The target is an 8.6 kDa protein, or possibly one domain of it.

Target sequence: MTKYLVEICTFHGPTRQRRWHRVHQGGSRVECQRWVEELVAVFPTEEEARRSFGLTRERARQVYRIRGVRA

Starting minibinder: MSALEAFFDEVEAIVERIQRNSRGAFSDRDRERVKDLLVDFHSRASDRDRKIVAALLAVLNQGNPRHLLSAVRYLRRRQRR

Computed backbone of the complex, before any changes:
Amino acid sequence: MTKYLVEICTFHGPTRQRRWHRVHQGGSRVECQRWVEELVAVFPTEEEARRSFGLTRERARQVYRIRGVRA
Amino acid sequence: MSALEAFFDEVEAIVERIQRNSRGAFSDRDRERVKDLLVDFHSRASDRDRKIVAALLAVLNQGNPRHLLSAVRYLRRRQRR
Repeated sequence: MTKYLVEICTFHGPTRQRRWHRVHQGGSRVECQRWVEELVAVFPTEEEARRSFGLTRERARQVYRIRGVRA
Repeated sequence: MSALEAFFDEVEAIVERIQRNSRGAFSDRDRERVKDLLVDFHSRASDRDRKIVAALLAVLNQGNPRHLLSAVRYLRRRQRR
């Protein structure tokens, strides 16, 4: 069975080593895509998000990756 | 006090101090400290609260303490409904 991970890149230590941090796991790609959309919906609307968060909903959607792994 | 409320208390205080003392950007040490707090809470949080952490991680990656403080305050208010 393949499981699917939702991940975001984080930076570690003084060398700024990239690591992918798992923020969710699901049983299908579609379920993980839905989870990401629910997450993005907690952001303010586009202009408020850019001004207040420095990140629009559309850009926020792009920072998470979904990766299939063998269970 | 709930675990989520305790988390918001801690993160808001830390980010507020960083924002006050910074020159508009996270130092590497401060970014790592905040990242560690977020990851730690994520490991013990409910599925709903994990979305909060995932959102804050995205804002932290932008590197601006002002934006992260704004995001913490926004998400905190939203959760109190």

Every structure and outcome here is a computer prediction, and none has been measured in a laboratory.

What does A55N do on the binder's third helix, where Ala55 rests against the target's Phe43? The design is predicted to bind far more weakly than the start. Asn55 keeps that contact and hydrogen bonds to the backbone of target Leu39, but binder Leu75 loses target Val42. A larger, polar side chain probably fits poorly on this greasy surface.

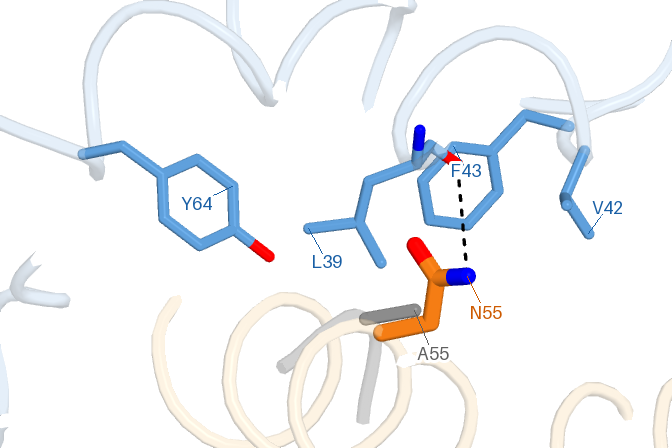
A55N with target Leu39, Val42, Phe43 and Tyr64, showing the old side chain in gray, the new one in orange and the target in blue. The close-ups each come from a single predicted structure, whose polar contacts are dashed; the text counts only contacts that most of the models share.

A turn further along, Ala58 only grazes target Ile8, Phe43, Leu55, Val63 and Tyr64. Is there room for A58W? Predicted binding is weaker. The tryptophan reaches a broad patch including target Val40, Phe43 and Tyr64, but the binder's Lys51, His67 and Leu75 lose contacts, suggesting that the ring props the surfaces apart.

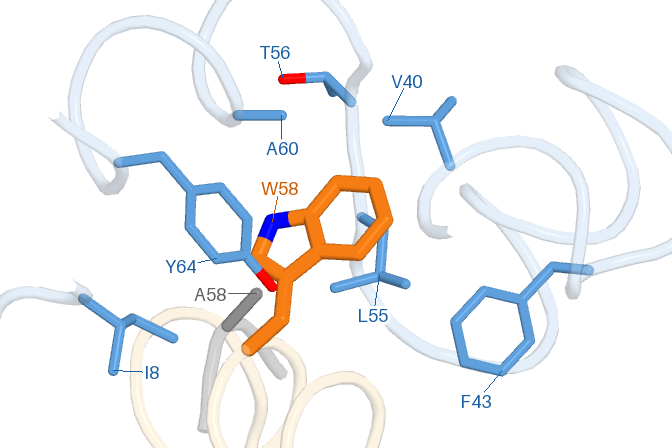
A58W amid target Ile8, Val40, Phe43, Leu55, Ala60 and Tyr64.

On the same helix, Lys51 lies across target Trp35, Glu38 and Leu39 and forms a salt bridge with Glu38. What follows from K51A? Binding is predicted to be much weaker. Alanine only brushes Trp35 and Leu39. Both the charge and the long carbon chain are gone, so this design alone cannot say which matters.

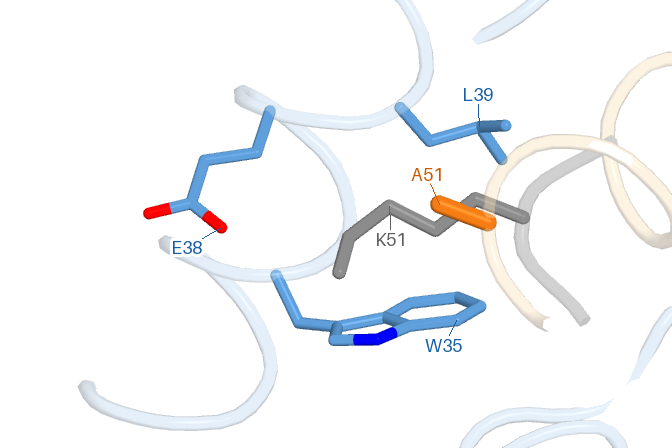
K51A beside target Trp35, Glu38 and Leu39.

How does A58R fare, replacing the alanine that skims the target's hydrophobic patch around Phe43? It is predicted to bind far more weakly. Arg58 settles against target Leu55 alone, and binder Ala54 loses its backbone hydrogen bond to target Tyr64. As with tryptophan, bulk is the likely trouble, perhaps compounded by a charge in oily surroundings.

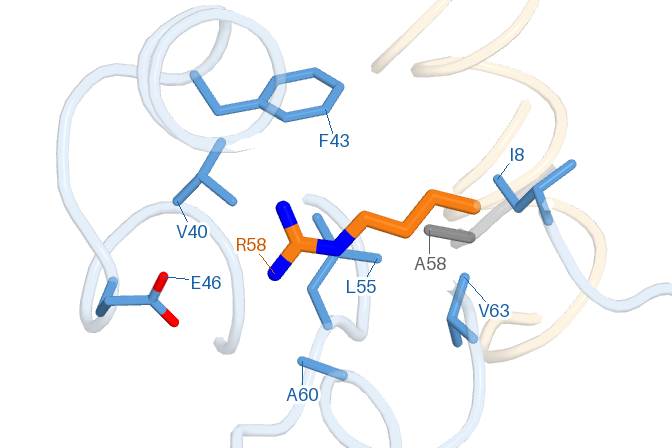
A58R among target Ile8, Val40, Phe43, Glu46, Leu55 and Val63.

Asn61, also on the third helix, hydrogen bonds to the backbone of Cys9 in a target strand. What happens with N61L? Predicted binding stays about the same. Leucine gives up the bond and leans on target Phe11 and Val63, so hydrophobic contact may make up for the polar one.

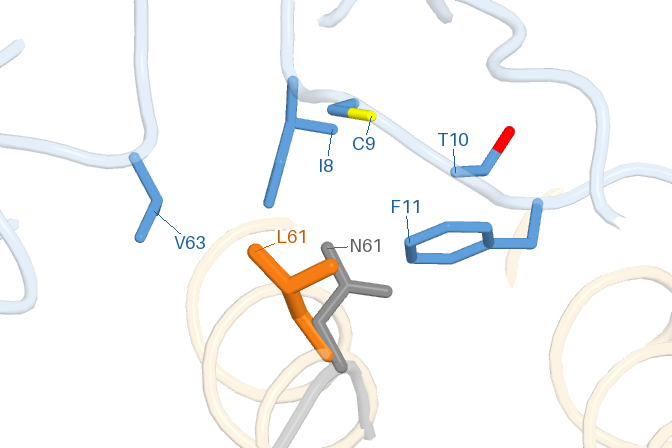
N61L near target Ile8, Cys9, Thr10, Phe11 and Val63.

What about K51L, replacing the lysine that covers target Trp35 and Leu39 and pairs with Glu38? The design is predicted to bind about as tightly as the start. Leucine touches the same residues without a salt bridge. Set beside the alanine result, this suggests that nonpolar coverage matters more here than charge.

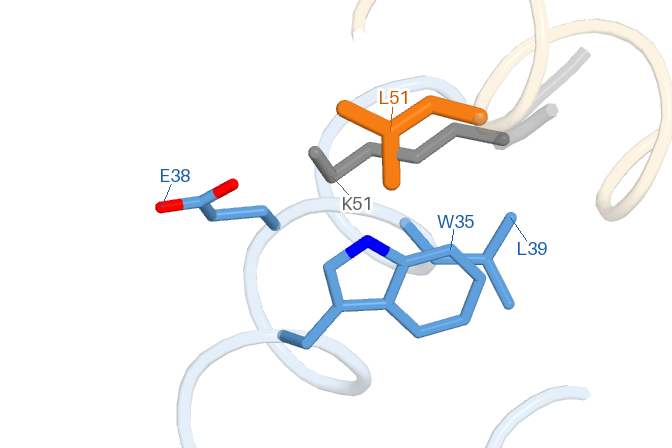
K51L with target Trp35, Glu38 and Leu39.

Gln62, late in the third helix, touches target Leu55. Does shortening it with Q62N matter? There is little change in predicted binding. Asparagine still reaches Leu55 and adds a hydrogen bond to target Arg59, which brings no evident benefit, perhaps because water competes for it.

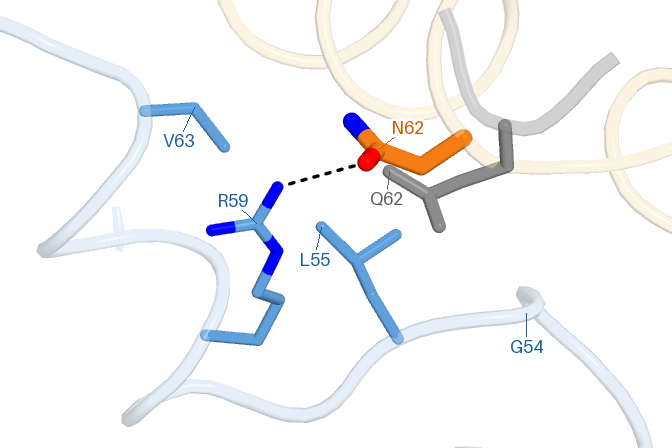
Q62N alongside target Gly54, Leu55, Arg59 and Val63.

Ala54, on the same helix, nestles against target Val23 and Leu39, with a backbone hydrogen bond to Tyr64. What comes of A54Y? Much weaker binding is predicted. The binder can no longer be placed reliably on the target, so no new contacts can be described. The space is probably too tight for a ring.

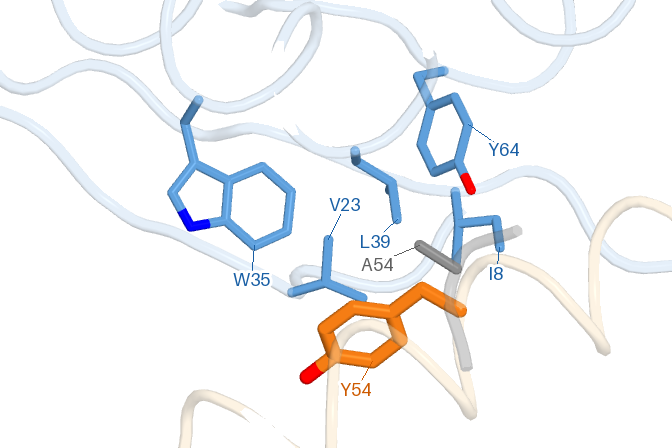
A54Y with target Ile8, Val23, Trp35, Leu39 and Tyr64.

How does K51I compare with the lysine and its contacts to target Trp35, Glu38 and Leu39? Predicted binding is essentially unchanged. Isoleucine covers the same patch as leucine, supporting the inference that a sizeable carbon chain is enough and the salt bridge is dispensable.

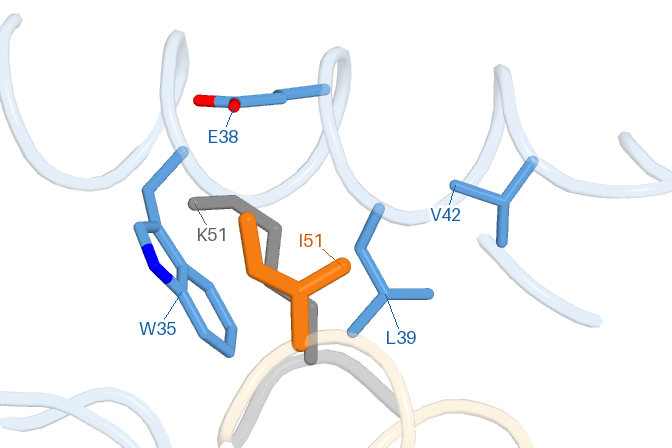
K51I next to target Trp35, Glu38, Leu39 and Val42.

Early in the third helix, Asp47 hydrogen bonds to target Trp35. What is the effect of D47M? The design is predicted to bind more weakly. Methionine finds no lasting partner on the target, so the bond to the tryptophan's ring NH seems to be lost with nothing in return.

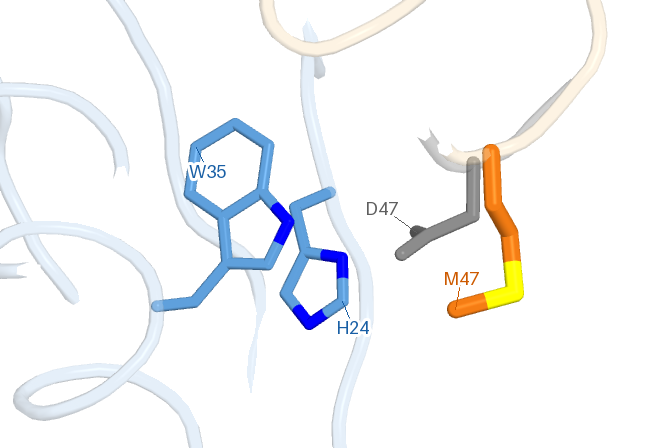
D47M near target His24 and Trp35.

Leu57, in the middle of that helix, meets Ile8 on a target strand. Where does L57Y lead? Predicted binding becomes far weaker, even though tyrosine touches target Thr10 and Val23 as well as Ile8. The contacts do not explain the drop, though crowding or a buried hydroxyl could.

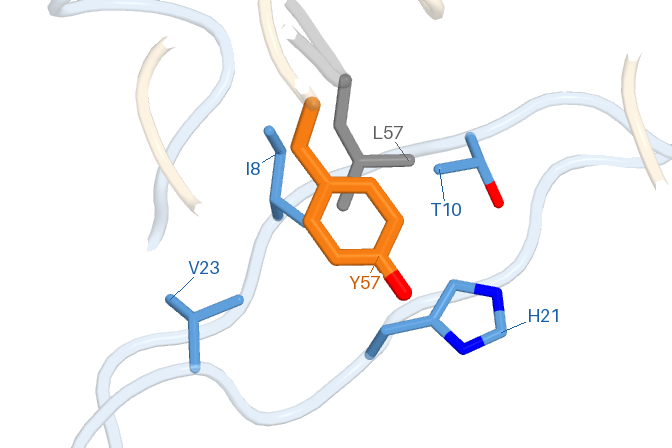
L57Y facing target Ile8, Thr10, His21 and Val23.

On the binder's second helix, Lys35 lies over target Thr10 and His12. What does K35I bring? This design is predicted to bind more tightly, and it becomes the current lead. Isoleucine keeps the same partners, while binder Glu32 presses closer to target His12 and binder Asn61 reaches target Thr10. A compact hydrophobic side chain plausibly covers this strand better than a flexible, charged one.

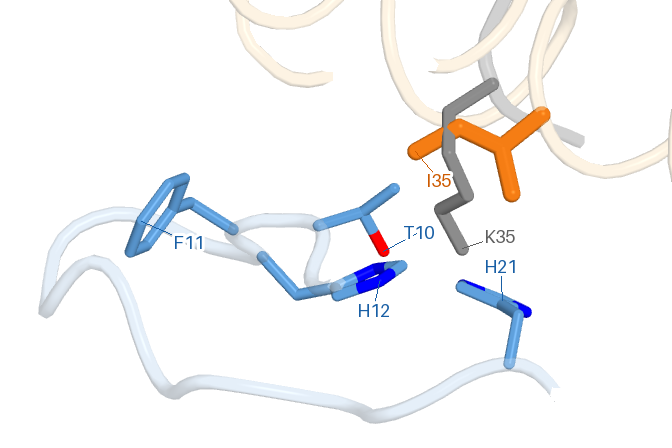
K35I over target Thr10, Phe11, His12 and His21.

With Ile35 in place, what does A54F do to the third-helix alanine tucked against target Val23 and Leu39? It is predicted to bind far more weakly than the current lead. Phenylalanine keeps those contacts and adds target Trp35, but binder His42 loses its hold on target Val23. Since tyrosine also fares badly, ring size is a likelier cause than the hydroxyl.

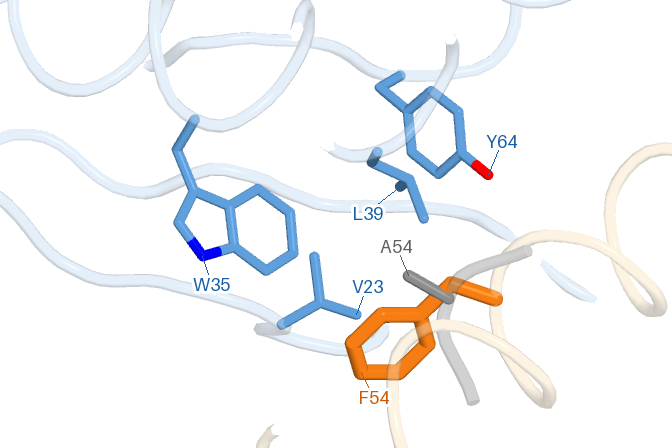
A54F with target Val23, Trp35, Leu39 and Tyr64.

Leu75, on the fourth helix, sits against target Val42. How is L75Q received? Predicted binding is much weaker. Glutamine hardly reaches Val42, and the distant binder Asp47 loses its hydrogen bonds to target His24 and Trp35. The leucine may both grip the target and steady the binder's helices.

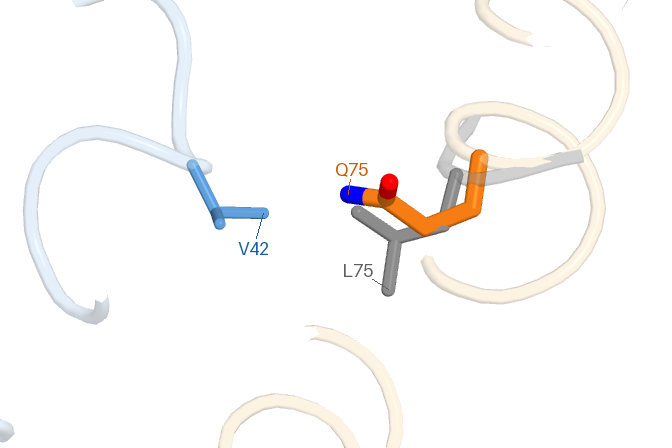
L75Q beside target Val42.

Earlier in that helix, His67 spans target Ser52, Phe53 and Gly54 and hydrogen bonds to the backbone of target Arg51. What changes with H67N? Weaker binding is predicted. Asparagine retains only Phe53, probably because it lacks the ring's reach and flat surface.

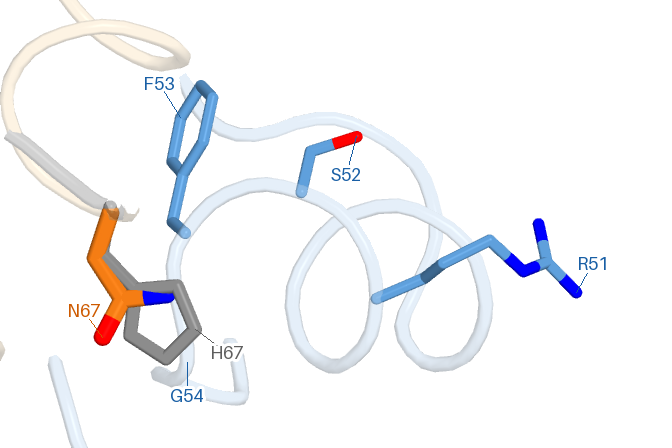
H67N with target Arg51, Ser52, Phe53 and Gly54.

In the current lead, Val39 on the second helix only just reaches target His21. What does V39Q do? The design is predicted to bind more tightly and takes over as the current lead, carrying K35I+V39Q. Glutamine lies against His21 and hydrogen bonds to it. Its extra length and polar tip seem to suit a histidine better than valine does.

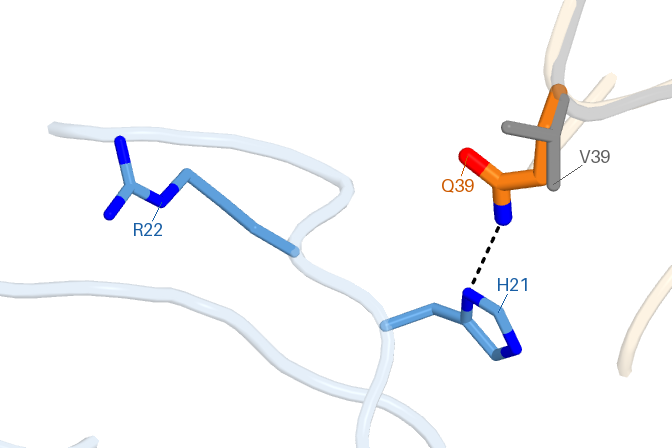
V39Q near target His21 and Arg22.

Tyr74, on the fourth helix, touches target Phe43, Pro44 and Phe53. What is the result of Y74T? Predicted binding is about level with the current lead, which stays in place. Threonine keeps only Phe53, while binder Val59 picks up target Phe43 and may compensate for the missing ring.

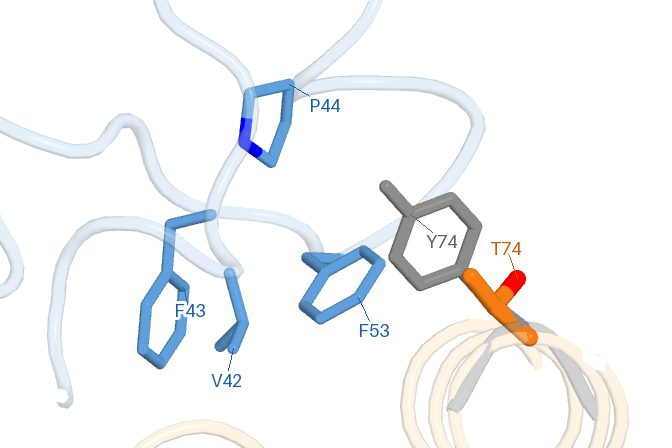
Y74T alongside target Val42, Phe43, Pro44 and Phe53.

The best design overall is K35I+V39Q, which has a confidently modelled interface and is predicted to bind more tightly than the start.

Final sequence: MSALEAFFDEVEAIVERIQRNSRGAFSDRDRERVIDLLQDFHSRASDRDRKIVAALLAVLNQGNPRHLLSAVRYLRRRQRR

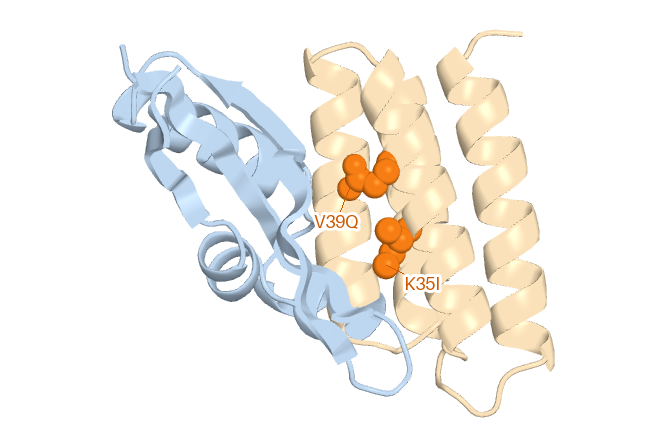
The final complex, with the target in pale blue, the binder in pale orange and the side chains changed from the start as orange spheres.

For this target, the predictions favor a close fit between the binder's third helix and the hydrophobic surface around target Val23, Leu39, Phe43 and Tyr64. That means small side chains at binder positions 54, 55 and 58, and leucine rather than tyrosine at 57. Position 51 needs enough carbon to cover target Trp35 and Leu39, with or without a charge. The predictions also favor keeping binder Asp47 for target Trp35, His67 for the stretch around target Phe53, and Leu75 for target Val42.

On the second helix, they favor a branched hydrophobic residue at 35, over target Thr10 and His12, and a longer hydrogen-bonding one at 39, facing target His21. Binder positions 61, 62 and 74 tolerate the substitutions tried. The changes to avoid are bulk in the tight middle of the interface, a polar residue at 55 or 75, and alanine at 51, since extra contacts at one spot often come with weaker predicted binding overall.